Q: The target is a DUF2849 domain-containing protein from Nannocystaceae.

Target sequence: MSLWMITGSSTDDGAPIYLQADGCWSRRVVDGEVLDDHERRDERLALARSGERQVCDPYPIEVLRGAGGEPRPRSLKQRIRAQGPTVPLVADRPRPGSRLEGPAARSA

Starting minibinder: MSILERMERFLAELAKENPRKARAFQNVFERLLRDYLIDLEEGKSEEEAEREFSERGERALKAFIKERDYMRRERARRRARGGQ

Computed backbone of the complex, before any changes:
């Protein structure tokens, strides 16, 4: 059985946020509403997308329950995202859409 | 103009108008770039990773354009009321 949660980015500071059962957003994935029904998931996603000004780009992510029952993101990408603030990563990294802007292009 | 270039241009212009919102957009942008790198490291093709970045980048850009326009309208409303 797949479990889901709705996430997005705060329009206030760009941080990851997670939709709670009461319709408010939390910065902690453990506070997010766990959704086990596709229809409920789609309803929550539609609510998040309906013009709320607190969130940018809401989308569902798959979650698992940990040993204590707490929700944890399934993918590495989302686990890293949920860990909180990190140093910016933009310098000297490959960029999307660069034709030949890999590391060699950036050394010039 | 690629979505990457459009996001870079928007960030630069937003920074002149509303530095706080520019920082918020920058944080979203940097996370999308990190997601792209992780997608490549996990074996996603460059085409697939670029498509996902582009789709999310478009949504982020659209959301922050709306935020900029809302803030512009709020400033105009305060000036029309004469402020305090």
């Amino acid at each position: 059985m797949s479990l889901w949660m709705i996430t997005g980015s705060s329009t206030d500071d760009g941080a990851p946020i997670y939709l709670q059962a009461d319709g408010c957003w939390s910065r902690r994935v453990v506070d997010g509403e766990v959704l086990d029904d596709h229809e409920r998931r789609d309803e929550r996603l539609a609510l998040a997308r309906s013009g709320e000004r607190q969130v940018c780009d809401p989308y569902p992510i798959e979650v698992l329950r940990g040993a204590g029952g707490e929700p944890r993101p399934r993918s590495l990408k989302q686990r890293i995202r949920a860990q909180g603030p990190t140093v910016p990563l933009v310098a000297d990294r490959p960029r999307p859409g660069s034709r030949l802007e890999g590391p060699a292009a950036r050394s010039a | 103009m690629s979505i990457l270039e459009r996001m870079e241009r928007f960030l630069a212009e937003l920074a002149k108008e509303n530095p706080r919102k520019a920082r918020a957009f920058q944080n979203v942008f940097e996370r999308l770039l990190r997601d792209y790198l992780i997608d490549l490291e996990e074996g996603k093709s460059e085409e697939e990773a670029e498509r996902e970045f582009s789709e999310r980048g478009e949504r982020a850009l659209k959301a922050f354009i709306k935020e900029r326009d809302y803030m512009r309208r709020e400033r105009a409303r305060r000036r029309a009321r004469g402020g305090q």

Every structure and every effect on binding discussed here comes from computation rather than experiment.

Does the binder's E8→Q variant lose or gain affinity relative to the starting design?

A: It loses predicted affinity, so the start remains the working design. Neither side chain at this helix 1 position touches the target steadily. The loss may be indirect: the pose shifts, binder L33 leaves target P96, and binder Y36 leaves target R95 and P96.

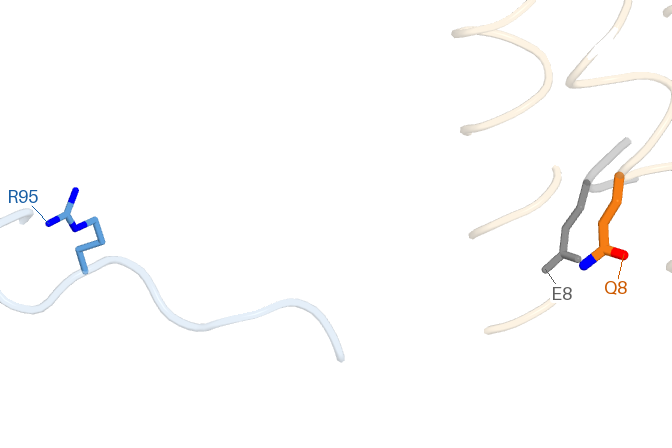
E8→Q near target R95, with the old side chain gray, the new one orange and target residues blue. Throughout, dashed lines are the polar contacts of just the one model drawn; only those that persist from model to model count as bonds in the text.

Q: Tell me if L33→R compromises binding.

A: It doesn't; predicted binding strengthens, and R33 joins the working design. The leucine, in helix 2, rests on target P96, whereas the arginine finds no lasting partner. As the binder repositions, its D39 packs against target K77 and its Y36 leaves target R95. These changes don't clearly explain the gain.

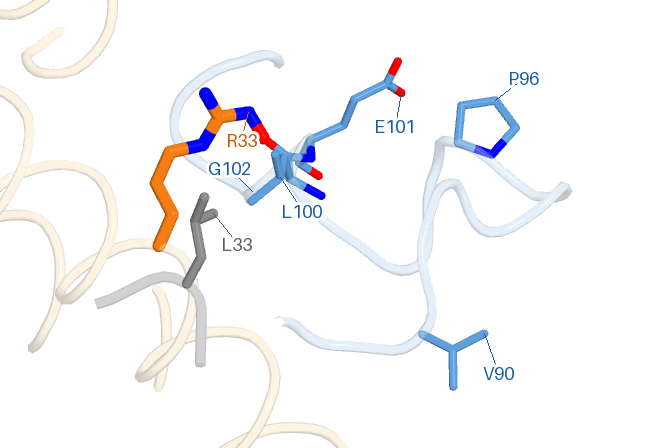
L33→R with target V90, P96, L100, E101 and G102.

Q: True or false: L4→Q boosts affinity for the target.

A: False; computed affinity stays about level, and L4 remains. The pose moves, but this helix 1 site has no stable target contact with either residue.

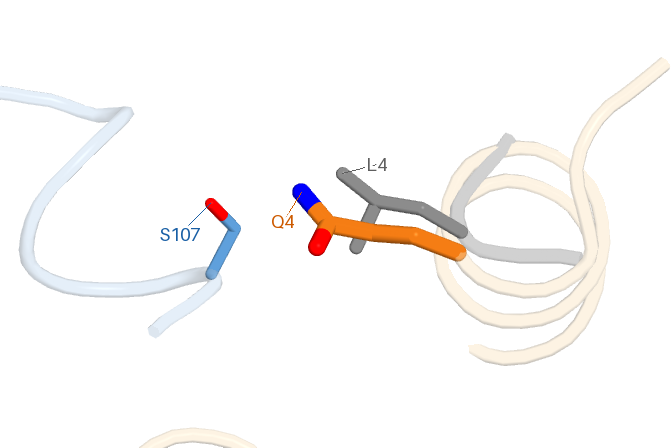
L4→Q near target S107, with the old binder laid onto the new pose.

Q: How does A60→N change the interaction?

A: It likely makes little difference to predicted binding, so A60 stays. In helix 3, the alanine grazes target C56 and D57, while asparagine lies against D57 and hydrogen-bonds to it. Changes elsewhere may offset that bond: binder R56 loses its hydrogen bond to target Y59, and binder R31 replaces it as the positive charge close to target R81.

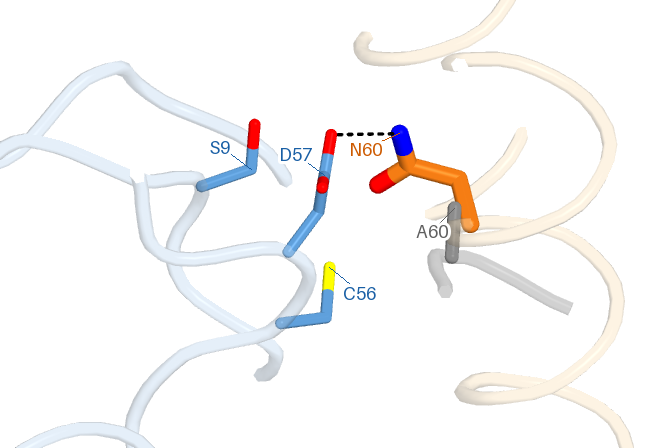
A60→N with target S9, C56 and D57.

Q: R56→S: keep or toss, binding-wise?

A: Toss; modelled binding is far worse. This helix 3 arginine lies against target D57 and Y59, forming a salt bridge with the first and a hydrogen bond with the second, though it sits near the like charge of target R81. Serine offers only a hydrogen bond to D57 and is probably too short to cover this surface. The pose also shifts, costing binder R31 its hold on target G14 and P16, and binder D39 its packing against target K77.

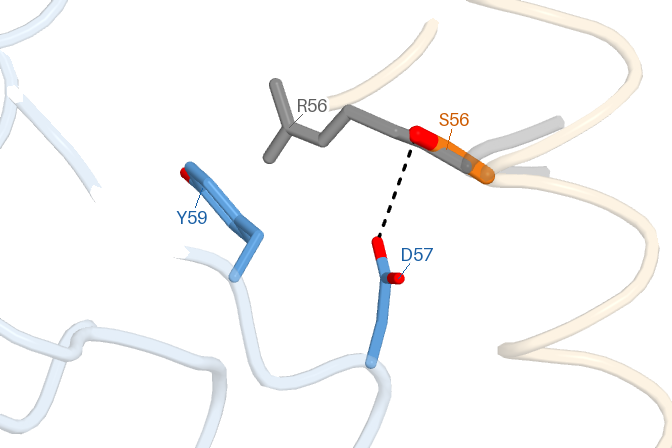
R56→S with target D57 and Y59.

Q: Does R33→Q lose or gain affinity against the working design?

A: It loses a great deal of predicted affinity, so R33 stays. The pose changes, yet neither residue holds a steady target contact. Since arginine outperforms both leucine and glutamine here, its positive charge may matter, but the contacts don't show how.

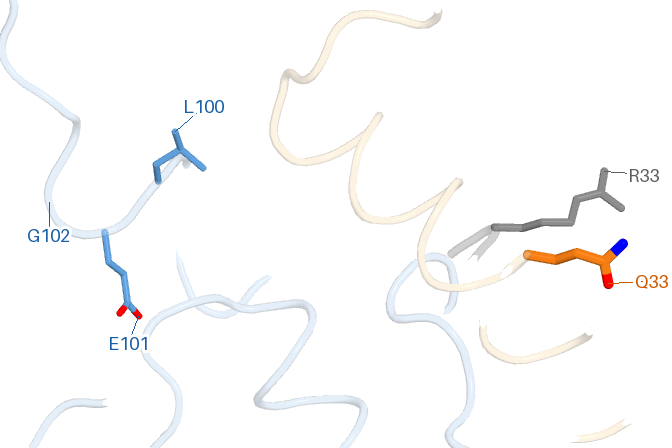
R33→Q with target L100, E101 and G102.

Q: Tell me if L4→A compromises binding.

A: No, predicted binding is essentially intact, but with no gain, L4 is retained. The pose shifts, and alanine, like leucine and glutamine, makes no lasting contact from this part of helix 1.

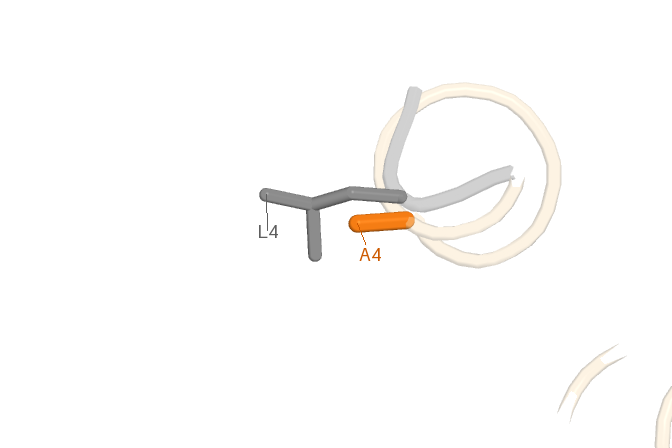
L4→A, with the old binder laid onto the new pose and no target residue close enough to draw.

Q: True or false: L37→A raises affinity.

A: False; expected affinity is about the same, and L37 stays. In the working design, this helix 2 leucine only brushes target L100. With alanine the binder resettles, putting A37 against target R93 and P94, and binder E42 against target L76. Target R95 gains a salt bridge with binder E8 but also comes near the like charge of binder R33. The extra contacts bring no net benefit.

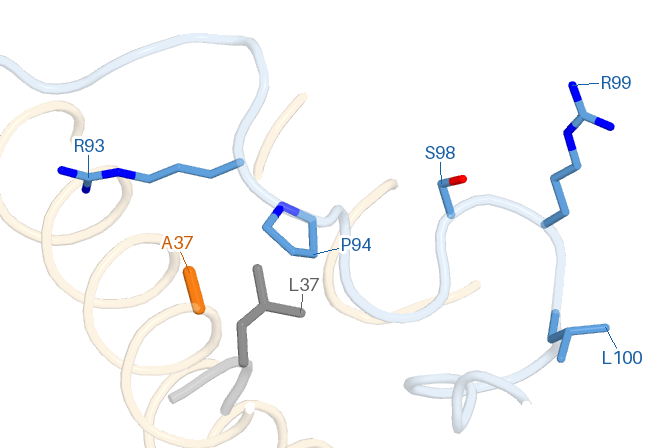
L37→A with target R93, P94, S98, R99 and L100.

Q: What does E67→S do to the interaction?

A: It is predicted to weaken it, so E67 is kept. From helix 3, the glutamate touches target T11 and R53 and forms a salt bridge with R53. Serine holds neither, and the pose shifts. It probably lacks both the reach and the negative charge that suit the target's arginine.

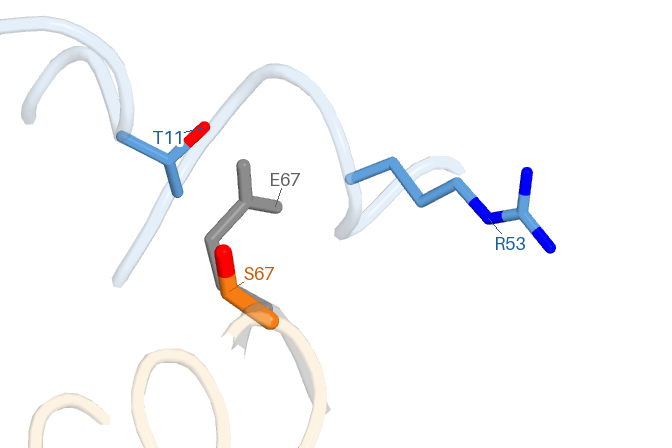
E67→S with target T11 and R53.

Q: E50→T: keep or toss?

A: Either, as computed binding is about unchanged; the working design keeps E50. Neither residue at this helix 3 position engages the target steadily, and a new contact between binder E42 and target L76 brings no clear advantage.

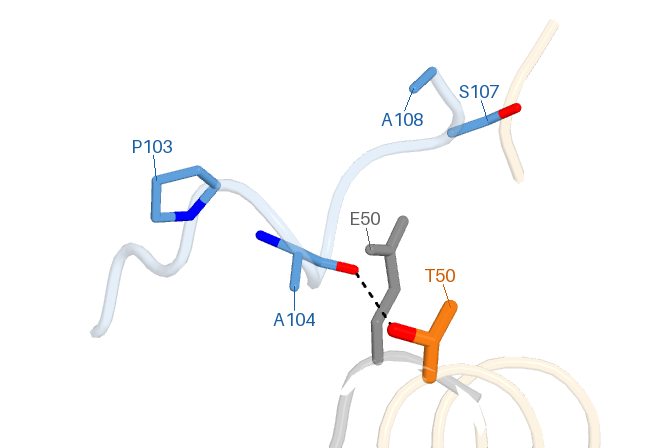
E50→T with target P103, A104, S107 and A108.

Q: Is affinity lost or gained with F64→Q?

A: Predicted affinity falls sharply, and F64 stays. Its ring, on helix 3, presses against target T11 and C56. The glutamine variant cannot be placed reliably on the target, so its contacts are unknown. A reasonable inference is that this patch needs a broad nonpolar surface, which a flexible amide side chain cannot supply.

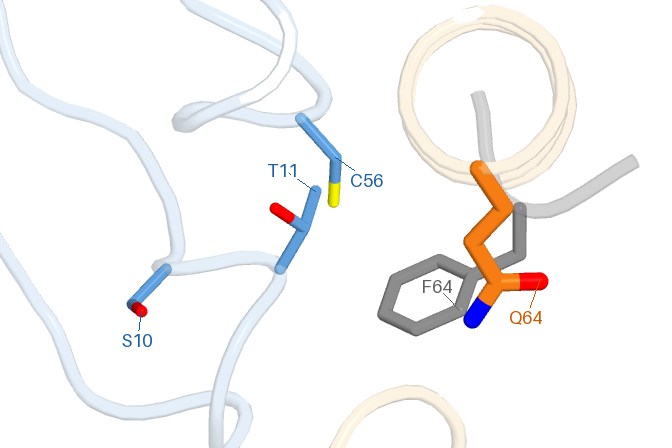
F64→Q with target S10, T11 and C56, the variant laid onto the earlier design's pose.

Q: Tell me if the binder's R59→Y compromises binding.

A: Yes, modelled binding is badly compromised, so R59 remains. This helix 3 arginine packs against target D57 and pairs with its charge, despite lying near target R49. Tyrosine rests on R49 and gives up D57. In the shifted pose, binder N27, R31 and R56 lose their packing against target G14, P16 and D57, respectively. Holding D57 seems worth more than relieving the repulsion from R49.

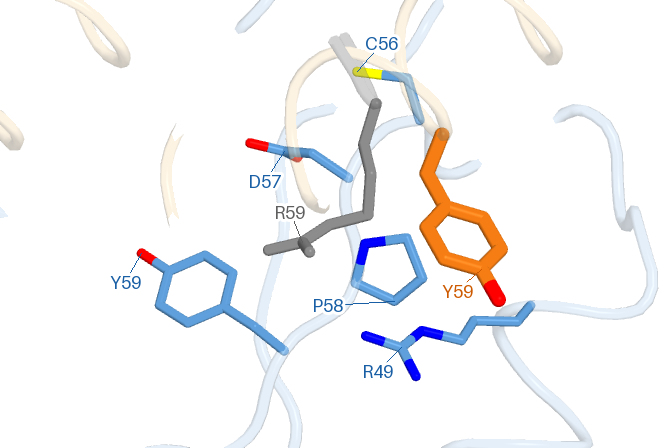
Binder R59→Y with target R49, C56, D57, P58 and Y59.

Q: True or false: E46→P boosts affinity.

A: False; predicted affinity holds roughly level, and E46 stays. The pose moves, but neither residue has a regular target partner. Proline often disrupts helices, and may be tolerated here because it lies at the beginning of helix 3.

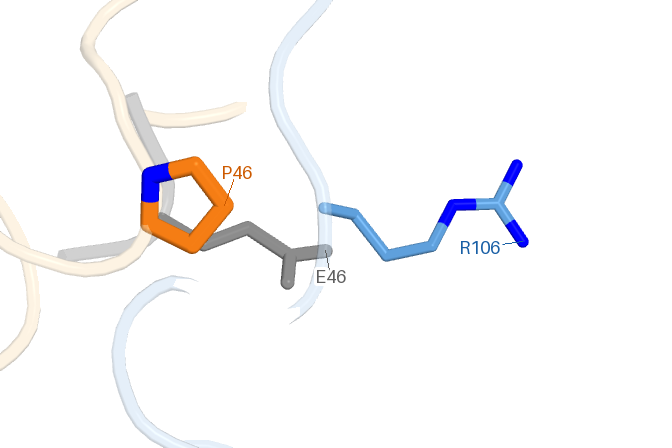
E46→P near target R106, with the old binder laid onto the new pose.

Q: How does A24→N change the interaction?

A: It is expected to weaken it greatly, so A24 is retained. The alanine's methyl group, on helix 2, sits against target D13, and with asparagine no dependable bound arrangement emerges. Nearby binder K21 and N27 hydrogen-bond to the backbone of the same target loop, which suggests an approach too close for a larger side chain.

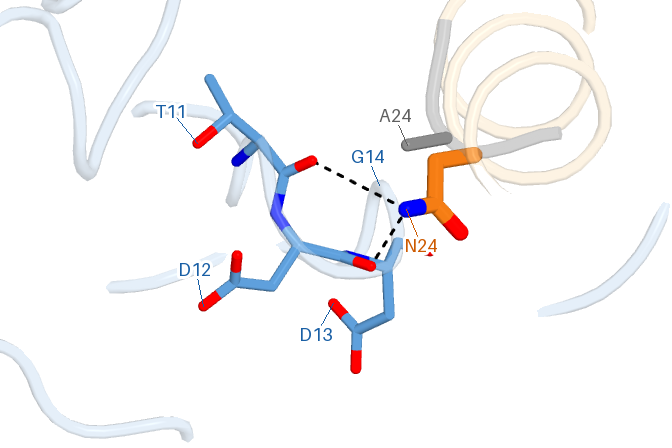
A24→N with target T11, D12, D13 and G14, the variant laid onto the earlier design's pose.

Q: R34→W: keep or toss, for binding?

A: Toss; predicted binding worsens. The helix 2 arginine skims target I80, R81 and T86, while tryptophan only skims target P88. The bulky ring gains little packing, and the binder shifts so that its R31 loses a hydrogen bond to the backbone of target G14, which may account for the decline.

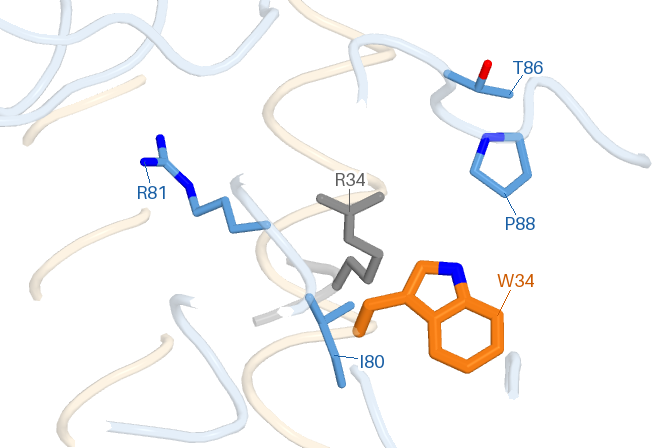
R34→W with target I80, R81, T86 and P88.

Q: Does R56→H lose or gain affinity?

A: It gains predicted affinity, and H56 enters the working design. In an adjusted pose, histidine still lies against target D57 and Y59, and it hydrogen-bonds to D57. The salt bridge and the bond to Y59 are gone, but so is the like-charge encounter with target R81. Serine also avoids that encounter and fares far worse, so the benefit plausibly comes from easing repulsion while preserving packing.

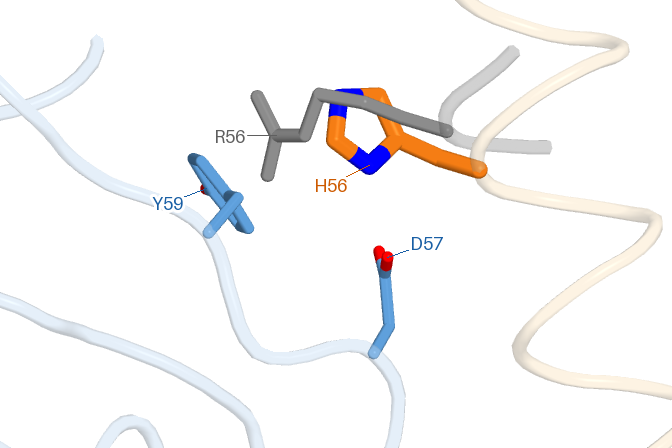
R56→H with target D57 and Y59.

Q: Which design is best overall?

A: The one carrying the substitutions L33→R and R56→H. It is predicted to bind far better than the start, and its interface is modelled with confidence.

Final sequence: MSILERMERFLAELAKENPRKARAFQNVFERLRRDYLIDLEEGKSEEEAEREFSEHGERALKAFIKERDYMRRERARRRARGGQ

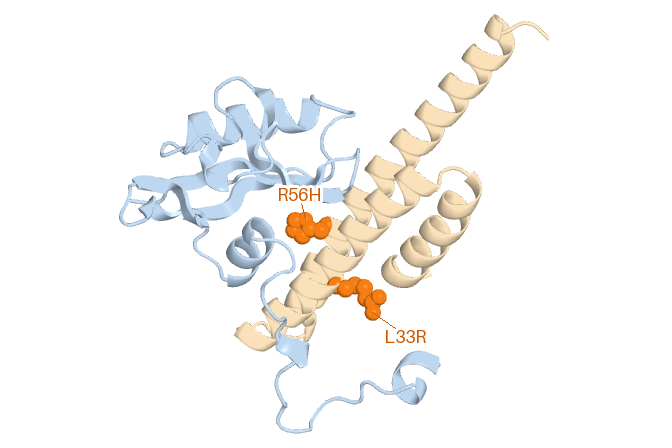
The whole final complex, with the target pale blue, the binder pale orange and the side chains that differ from the start as orange spheres.

Q: What does this target want from a binder?

A: The predictions favor an interface carried by helices 2 and 3. Against the target's T11 to G14 stretch and C56, they favor a small residue at binder position 24 and a large nonpolar one at 64, though each rests on a single substitution. Around target D57, they prefer arginine at binder position 59 and a side chain at 56 that both packs and hydrogen-bonds, with histidine the best tried. Binder E67 supplies an acidic partner for target R53. Arginine is also favored at binder position 33, for unclear reasons.

In the final model, binder K21, N27 and R31 hydrogen-bond to the target's backbone, while binder D39 and E52 pair with target K77, though no step tests these directly.

The predictions argue against crowding binder position 24, shrinking 56 or 67 to serine, putting glutamine at 8, 33 or 64, and placing tryptophan at 34 or tyrosine at 59. The substitutions tried at 4, 37, 46, 50 and 60 leave predicted binding about the same, even where they add contacts.